The site on adenosylcobinamide kinase from Bacillaceae posed a problem of mixed chemistry: aromatic and aliphatic side chains lay among acidic and basic ones, so a nanobody had to cover nonpolar surface without stranding charged groups. All structures were predicted, and each change in binding was a model's assessment of such an interface, never a measurement.

Target sequence: MQLVIGGAFSGKRNVVKNRHPGKLAWISAYDGRAVTEWKSCWDENATLVLEGWEKWLEDAIIQENDDEAVRKTLRNHFHYLMKEEQMRGEEVVLVMLEMGRGIVPMDSHYRRVRDLSGWVAQDAASLAREVHYVWHGVSERMK

Starting nanobody: QVQLQESGGGLVQAGGSLRLSCAASGNVDIIFATGWYRQAPGKEREFVAAILRDGSTSYADSVKGRFTISRDNAKNTVYLQMNSLKPEDTAVYYCASNDEGYWGQGTQVTVSS

Modelled complex:
Amino acid sequence: MQLVIGGAFSGKRNVVKNRHPGKLAWISAYDGRAVTEWKSCWDENATLVLEGWEKWLEDAIIQENDDEAVRKTLRNHFHYLMKEEQMRGEEVVLVMLEMGRGIVPMDSHYRRVRDLSGWVAQDAASLAREVHYVWHGVSERMK
Amino acid sequence: QVQLQESGGGLVQAGGSLRLSCAASGNVDIIFATGWYRQAPGKEREFVAAILRDGSTSYADSVKGRFTISRDNAKNTVYLQMNSLKPEDTAVYYCASNDEGYWGQGTQVTVSS
């Protein structure tokens, strides 16, 4: 499992496409897709790309007031994806927006999103085999 | 599906100001970030500024202190206030959302000396 993380408009999509030139199954929260759609949309011989985890996280915190329960739910998703990756012999790529740069949000809802996004990114980084940080269209391997 | 429409471009003298608008329509609840890019003739498209849903902002070094990005959530519109314009700011300005997933058509800004 690989993690590609960086700020908004840092070039994360191009980094993924350049690193994975084969067939891609691209599931994006930015297209209104649910994170669970990978169960039916992951074609054989395709790398699975899951983009927009901050939006899926925002959806989860609307339904759950316990931040640790939200974090555990997302960590369980990562473990399930790692099992499926191993069983299929294909790769999973997580694409995450780096949050926590700039001014702290005034809205408590967006503070929850920011803090949880940081913790979820740490969990994903700990489980991922490779971590790529993207900045200004350039990537650096961090792990 | 998101549609983006830029407006507010035009011809302005050096030292002048313009305000660009990016109006979003369609499924706007999926927009987490909105940004501005620009492309001068014969040059690569370059990042200018972005604003996230949480209100945090970022700017290219070349425009810091001169340009301000802002959002009107009631109108689903993002603004780029461009002050102290220079001839090198002449470009087509593009609005984009969600890491370049959606693009506007572009608006021309021309800064004369």
């Amino acid at each position: 499992m690989q993690l590609v993380i960086g700020g908004a408009f840092s070039g994360k999509r191009n980094v993924v496409k350049n690193r994975h030139p084969g067939k891609l199954a691209w599931i994006s929260a930015y297209d209104g897709r649910a994170v669970t759609e990978w169960k039916s949309c992951w074609d054989e011989n395709a790398t699975l790309v899951l983009e927009g985890w901050e939006k899926w996280l925002e959806d989860a915190i609307i339904q759950e007031n316990d931040d640790e329960a939200v974090r555990k739910t997302l960590r369980n998703h990562f473990h399930y994806l790692m099992k499926e990756e191993q069983m299929r012999g294909e790769e999973v790529v997580l694409v995450m927006l780096e949050m926590g740069r700039g001014i702290v949000p005034m809205d408590s809802h967006y503070r929850r999103v920011r803090d949880l996004s940081g913790w979820v990114a740490q969990d994903a980084a700990s489980l991922a085999r490779e971590v790529h940080y993207v900045w200004h269209g350039v990537s650096e391997r961090m792990k | 599906q998101v549609q983006l429409q830029e407006s507010g471009g035009g011809l302005v003298q050096a030292g002048g100001s313009l305000r660009l608008s990016c109006a979003a329509s369609g499924n706007v609840d999926i927009i987490f970030a909105t940004g501005w890019y620009r492309q001068a003739p014969g040059k690569e498209r370059e990042f200018v500024a972005a604003i996230l849903r949480d209100g945090s902002t970022s700017y290219a070094d070349s425009v810091k202190g001169r340009f301000t990005i802002s959002r009107d959530n009631a109108k689903n519109t993002v603004y780029l206030q461009m002050n102290s314009l220079k001839p090198e700011d002449t470009a087509v300005y593009y609005c984009a959302s969600n890491d370049e997933g959606y693009w506007g058509q572009g608006t021309q800004v021309t800064v004369s000396s």

Residues were numbered sequentially along each chain, not by an antibody convention. Each step mutated the working design, meaning the best so far, and was compared with it.

Step 1 put arginine in place of Phe32 in CDR1, which lay against target Glu54, Leu97 and Met99, and asparagine in place of Asp54 in CDR2, which met target Pro105 and Tyr110. Predicted binding was far weaker, and no reliable complex emerged. Bringing a charge against leucine and methionine was a plausible cause, though the lost acid may also have mattered.

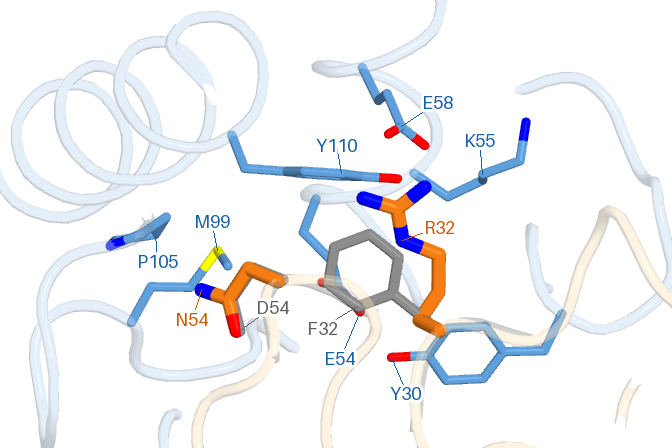
Arginine for Phe32 and asparagine for Asp54 near target Glu54, Met99, Pro105 and Tyr110, with old side chains gray, new ones orange and target residues blue. In every panel, a dashed line is a polar contact in that particular model; the discussion ignores those that don't recur across predictions.

In step 2, aspartate in place of Thr34 (CDR1), which grazed target Phe9, accompanied glutamate in place of Leu52 (CDR2), which rested on target Ala8. The variant was far inferior by the score and could not be placed with confidence. Both carboxylates probably faced nonpolar surroundings that could not repay their loss of water.

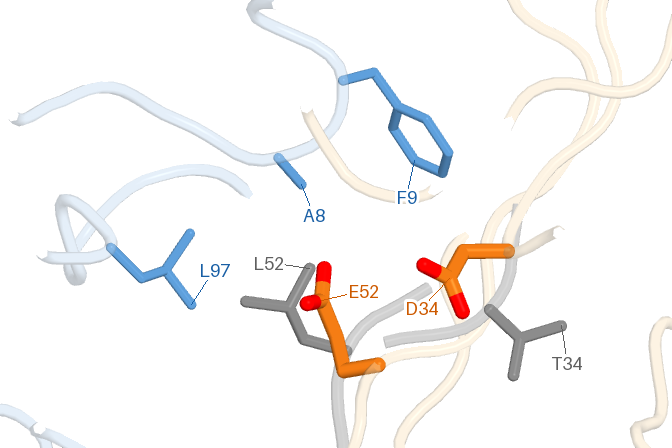
Glutamate for Leu52 and aspartate for Thr34, with target Ala8, Phe9 and Leu97.

Step 3 introduced phenylalanine in place of both Ala33 (CDR1), which touched target Phe9, and Asn98 (CDR3), which touched target Tyr30. Predicted binding weakened sharply, leaving the pose uncertain. Two rigid rings may have needed more room than was available.

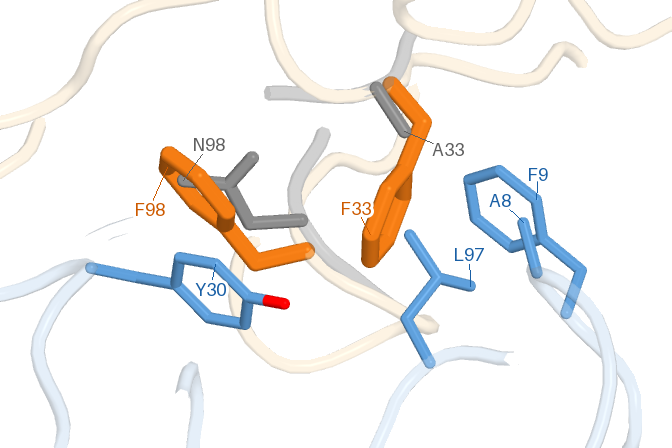
Phenylalanine for Ala33 and Asn98, with target Ala8, Phe9, Tyr30 and Leu97.

Step 4 combined lysine in place of Arg53 (CDR2), which formed a salt bridge with target Glu58 and leaned on target Tyr110, with tryptophan in place of Gly101 (CDR3), which brushed target Arg13. This variant was superior by the score and became the working design. Lys53 kept both of arginine's contacts, while Trp101 spread across target Arg13, Trp26, Ser28, Tyr30, Asp31 and Glu51, forming a hydrogen bond to the last. Binder Asn98 also gained a hydrogen bond to the backbone of target Tyr30. The added coverage was the likelier explanation, although neither mutation was tested alone.

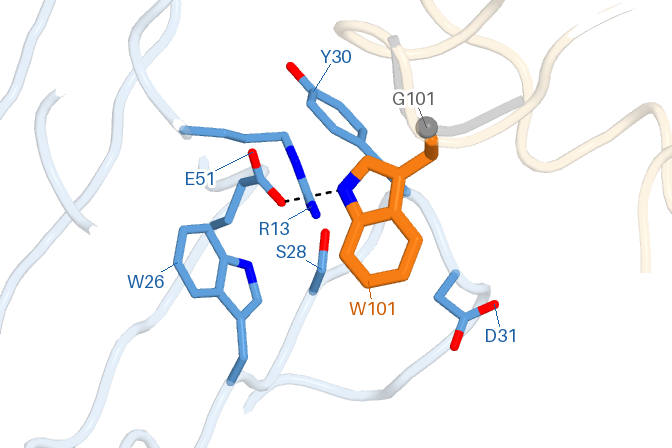
Tryptophan for Gly101, with target Arg13, Trp26, Ser28, Tyr30, Asp31 and Glu51.

Step 5 placed leucine at two CDR3 positions, replacing Ala96 and Ser97, each in marginal contact with target Phe9. Predicted binding was weaker. Leu96 did pack against that ring, but the second leucine hardly reached it, and binder Ile30 and Asp54 lost contacts. Bulk at the base of CDR3 may have shifted the other loops.

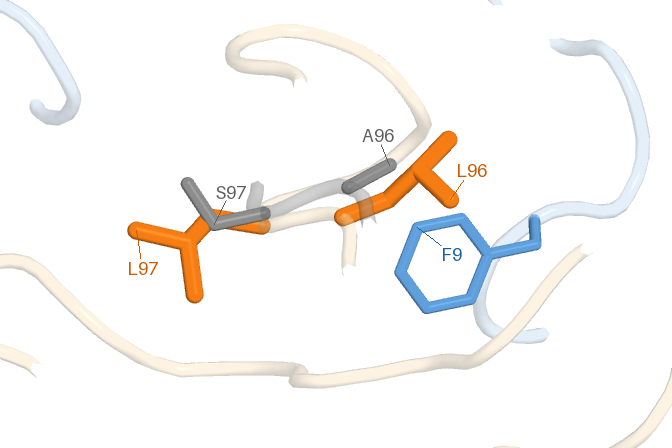
Leucine for Ala96 and Ser97, beside target Phe9.

Step 6 used methionine in place of Gly35 (CDR1), at the edge of target Phe9; valine in place of Asn98, which bonded to the target Tyr30 backbone; and histidine in place of the broadly contacting Trp101. The result was markedly inferior by the score, with no dependable pose. Crowding where glycine had been was one possibility, but the three effects could not be separated.

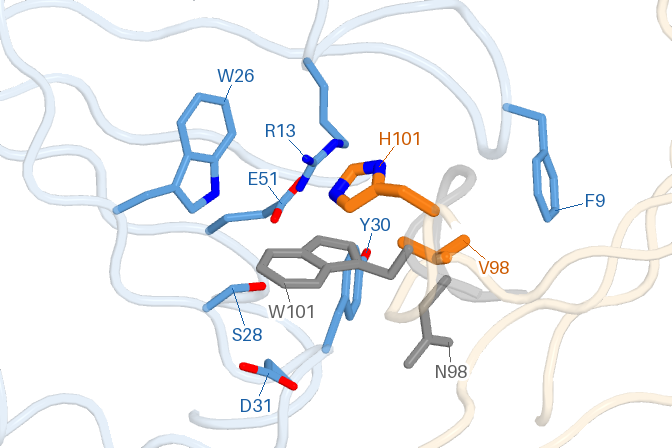
Histidine for Trp101 and valine for Asn98, with target Arg13, Trp26, Tyr30 and Glu51.

In step 7, CDR2 received phenylalanine in place of Leu52, which met target Ala8 and Leu97, and lysine in place of Asp54, which met target Pro105 and Tyr110. Much weaker binding was predicted, and the model found no convincing arrangement. The ring may have been too large, or the reversed charge unsuited to this spot.

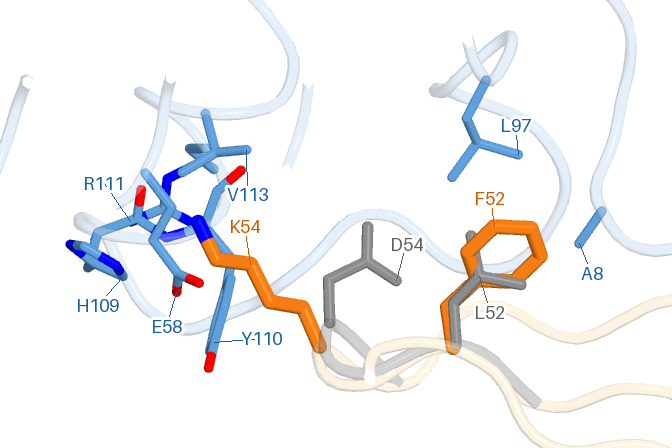
Phenylalanine for Leu52 and lysine for Asp54, with target Ala8, Leu97, Tyr110 and Arg111.

Step 8 put serine in place of Ile30 (CDR1), then against target Asp31 and Gly32; valine in place of Leu52, against target Ala8 and Leu97; and glutamine in place of Trp101, on the patch around target Arg13. Predicted binding was stronger, and all three were carried forward. Ser30 formed a hydrogen bond to the target Tyr30 backbone, and Val52 drew back to light contact. Gln101 still met target Arg13 and Tyr30 and bonded to target Asp31. Well-placed polar groups apparently served this charged edge at least as well as broad coverage.

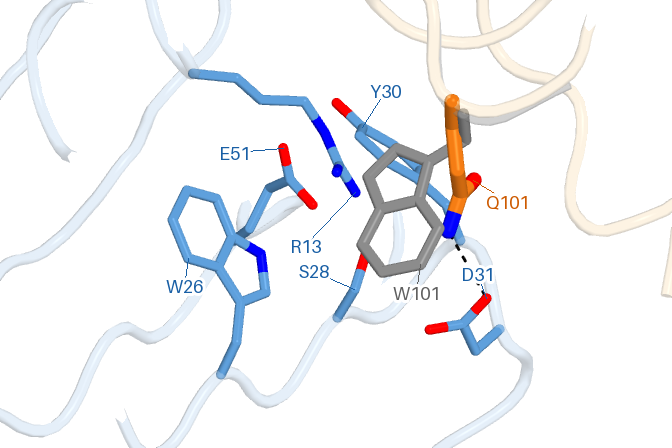
Glutamine for Trp101, with target Arg13, Tyr30, Asp31 and Glu51.

Step 9 altered CDR1 with asparagine in place of Ser30, the partner of the target Tyr30 backbone; leucine in place of Phe32, which covered target Glu54, Lys55, Leu97 and Met99; and proline in place of Thr34, near target Phe9. By the score it was greatly inferior, and its binding mode was unresolved. Proline, which lacks a backbone NH, may have distorted the chain, and leucine offered less surface than the ring.

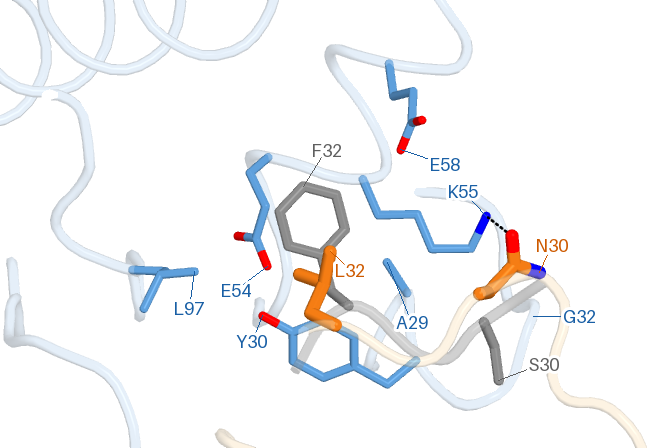
Leucine for Phe32 and asparagine for Ser30, with target Tyr30, Glu54, Lys55 and Leu97.

Step 10 tried arginine in place of Asp29 (CDR1), which skimmed target Lys55; alanine in place of Thr34, which skimmed target Phe9; and aspartate in place of Asn98, on target Tyr30. Predicted binding fell steeply. Ala34 and Asp98 kept the old contacts, but Arg29 brought a positive charge close to target Lys55. Repulsion there may have contributed, as may the cost of shielding the new acid from water.

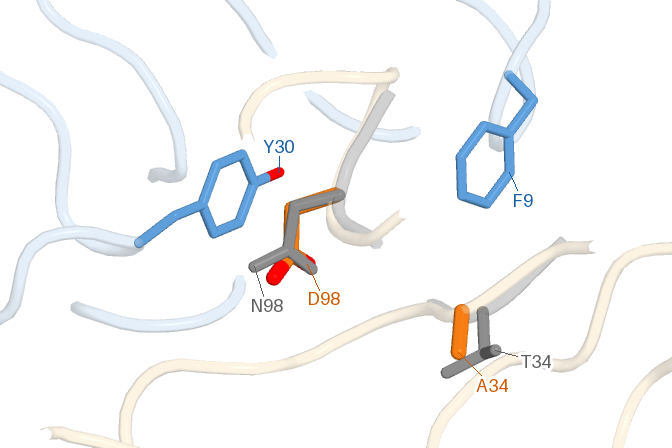
Aspartate for Asn98 and alanine for Thr34, with target Phe9 and Tyr30.

Step 11 restored isoleucine in place of Ser30, bonded to the target Tyr30 backbone, and put glutamate in place of Asp54, now against target Met99 and Tyr110. Predicted binding was essentially unchanged, and the working design was retained. Glu54 and binder Ser56 gained hydrogen bonds to the target backbone around Gly100, while serine's bond at position 30 and that between binder Tyr102 and target Asp31 disappeared. The gains and losses seemed to cancel.

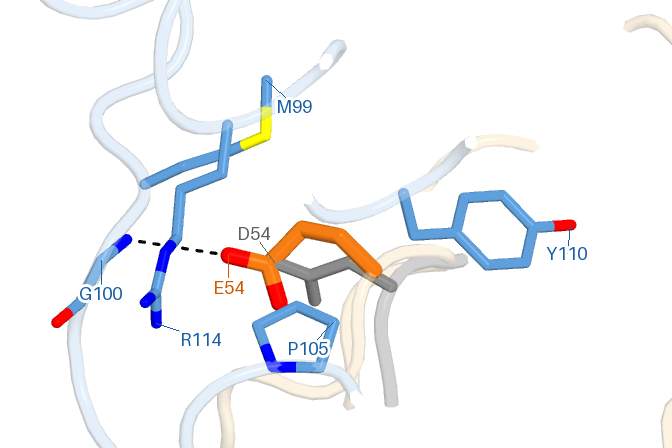
Glutamate for Asp54, with target Met99, Gly100, Pro105 and Tyr110.

Step 12 paired alanine in place of Ser56 (CDR2), which had no persistent target contact, with proline in place of Asp99 (CDR3), which bonded to the target Phe9 backbone and formed a salt bridge with target Lys12. The pair proved far inferior by the score and gave no trustworthy pose. Proline could supply neither interaction and restricted the loop, making it the likelier cause.

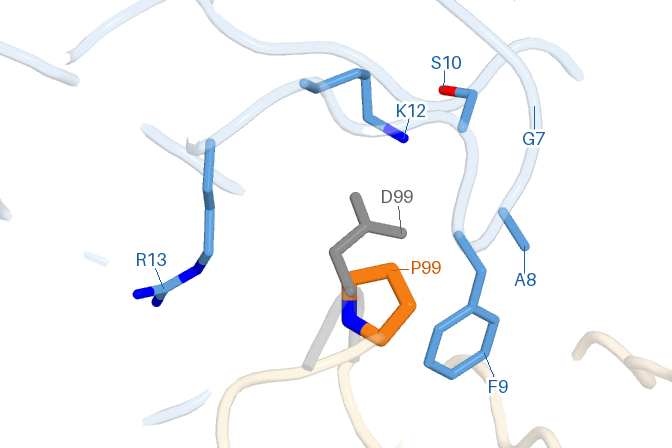
Proline for Asp99, with target Phe9, Ser10, Lys12 and Arg13.

Step 13 brought serine in place of Gly35, which lightly touched target Phe9, and lysine in place of Glu100 (CDR3), which lay on the same ring. Binding was predicted to be much weaker, with no settled orientation. The new positive charge may have been unwelcome near target Lys12 and Arg13, or position 35 may have lacked room for a side chain.

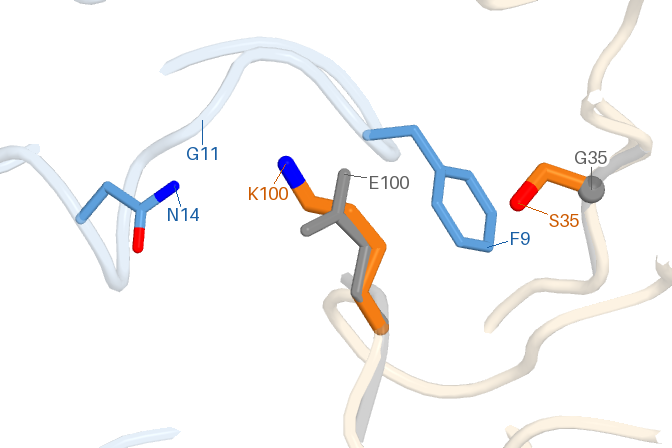
Lysine for Glu100 and serine for Gly35, with target Phe9, Gly11 and Asn14.

Step 14 set methionine in place of Ala33, which touched target Phe9, and glycine in place of Asn98, which rested on target Tyr30. Predicted binding was far stronger, and this became the working design. Met33 reached target Ala8, Phe9, Tyr30 and Leu97, Gly98 made only glancing contacts, and binder Phe32 gained contact with target Tyr30. Flexible methionine probably filled a nonpolar hollow, with glycine making room. The gain came despite binder Lys53 approaching the like charge of target Lys55.

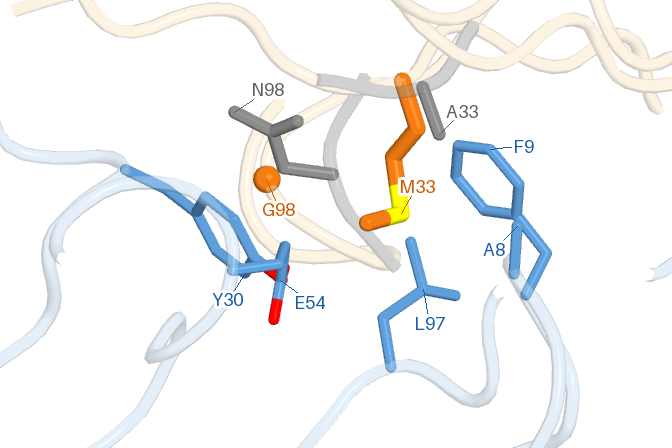
Methionine for Ala33 and glycine for Asn98, with target Ala8, Phe9, Tyr30 and Leu97.

Step 15 put isoleucine in place of Phe32, which spanned target Tyr30, Glu54, Lys55, Leu97 and Met99, and asparagine back in place of Gly98, which brushed target Arg13, Tyr30 and Glu51. The score judged the variant far inferior. Ile32 retained only target Tyr30 and Lys55, and Asn98 again lay on that tyrosine. The shorter, branched side chain apparently left nonpolar surface uncovered, and asparagine may have crowded binder Met33.

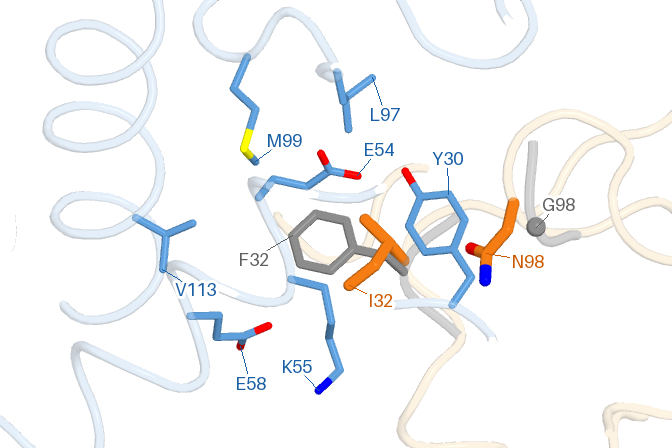
Isoleucine for Phe32 and asparagine for Gly98, with target Tyr30, Lys55, Leu97 and Met99.

Step 16 tested asparagine in place of Met33, which sat among target Ala8, Phe9, Tyr30 and Leu97, and glutamine in place of Ala96, on the fringe of target Phe9. Predicted binding was very much weaker, and the complex was poorly defined. A short polar amide probably made a poor substitute in that hollow, while glutamine added bulk where leucine had also accompanied a decline.

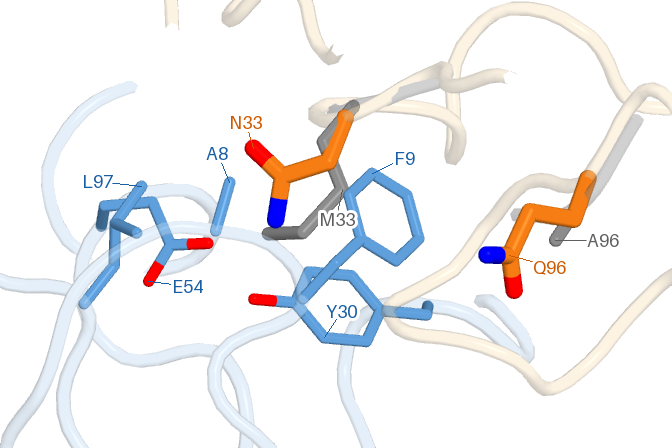
Asparagine for Met33 and glutamine for Ala96, with target Ala8, Phe9, Tyr30 and Leu97.

The best design came from step 14. It differed from the start by Ser30, Met33, Val52, Lys53, Gly98 and Gln101, had a confidently modelled interface and was far superior to the start by the score.

Final nanobody: QVQLQESGGGLVQAGGSLRLSCAASGNVDSIFMTGWYRQAPGKEREFVAAIVKDGSTSYADSVKGRFTISRDNAKNTVYLQMNSLKPEDTAVYYCASGDEQYWGQGTQVTVSS

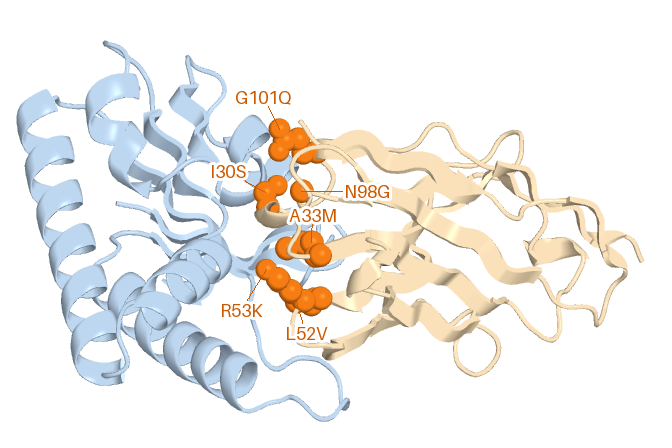
The final complex, with the target pale blue, the nanobody pale orange and side chains differing from the start as orange spheres.

The predictions favored a nonpolar core on the binder: an aromatic ring at 32 over target Leu97 and Met99, and a flexible hydrophobic side chain at 33, paired with glycine at 98, between target Phe9 and Tyr30. Framework Tyr37 and Phe47, with Ala50 and Glu100, also enclosed target Phe9. Around this core, the favored binder had an acid at 99 for target Lys12, a base at 53 for target Glu58, an acid of either length at 54, and hydrogen-bonding groups at 30, 101 and 102 for the target Tyr30 backbone and Asp31. The predictions argued against replacing binder Phe32, enlarging positions 35, 96 or 98, placing charge or a ring at 52, replacing Thr34, introducing proline at 99, and adding positive charge at 29, 54 or 100. Because mutations always came in groups, these preferences remained inferences from combinations.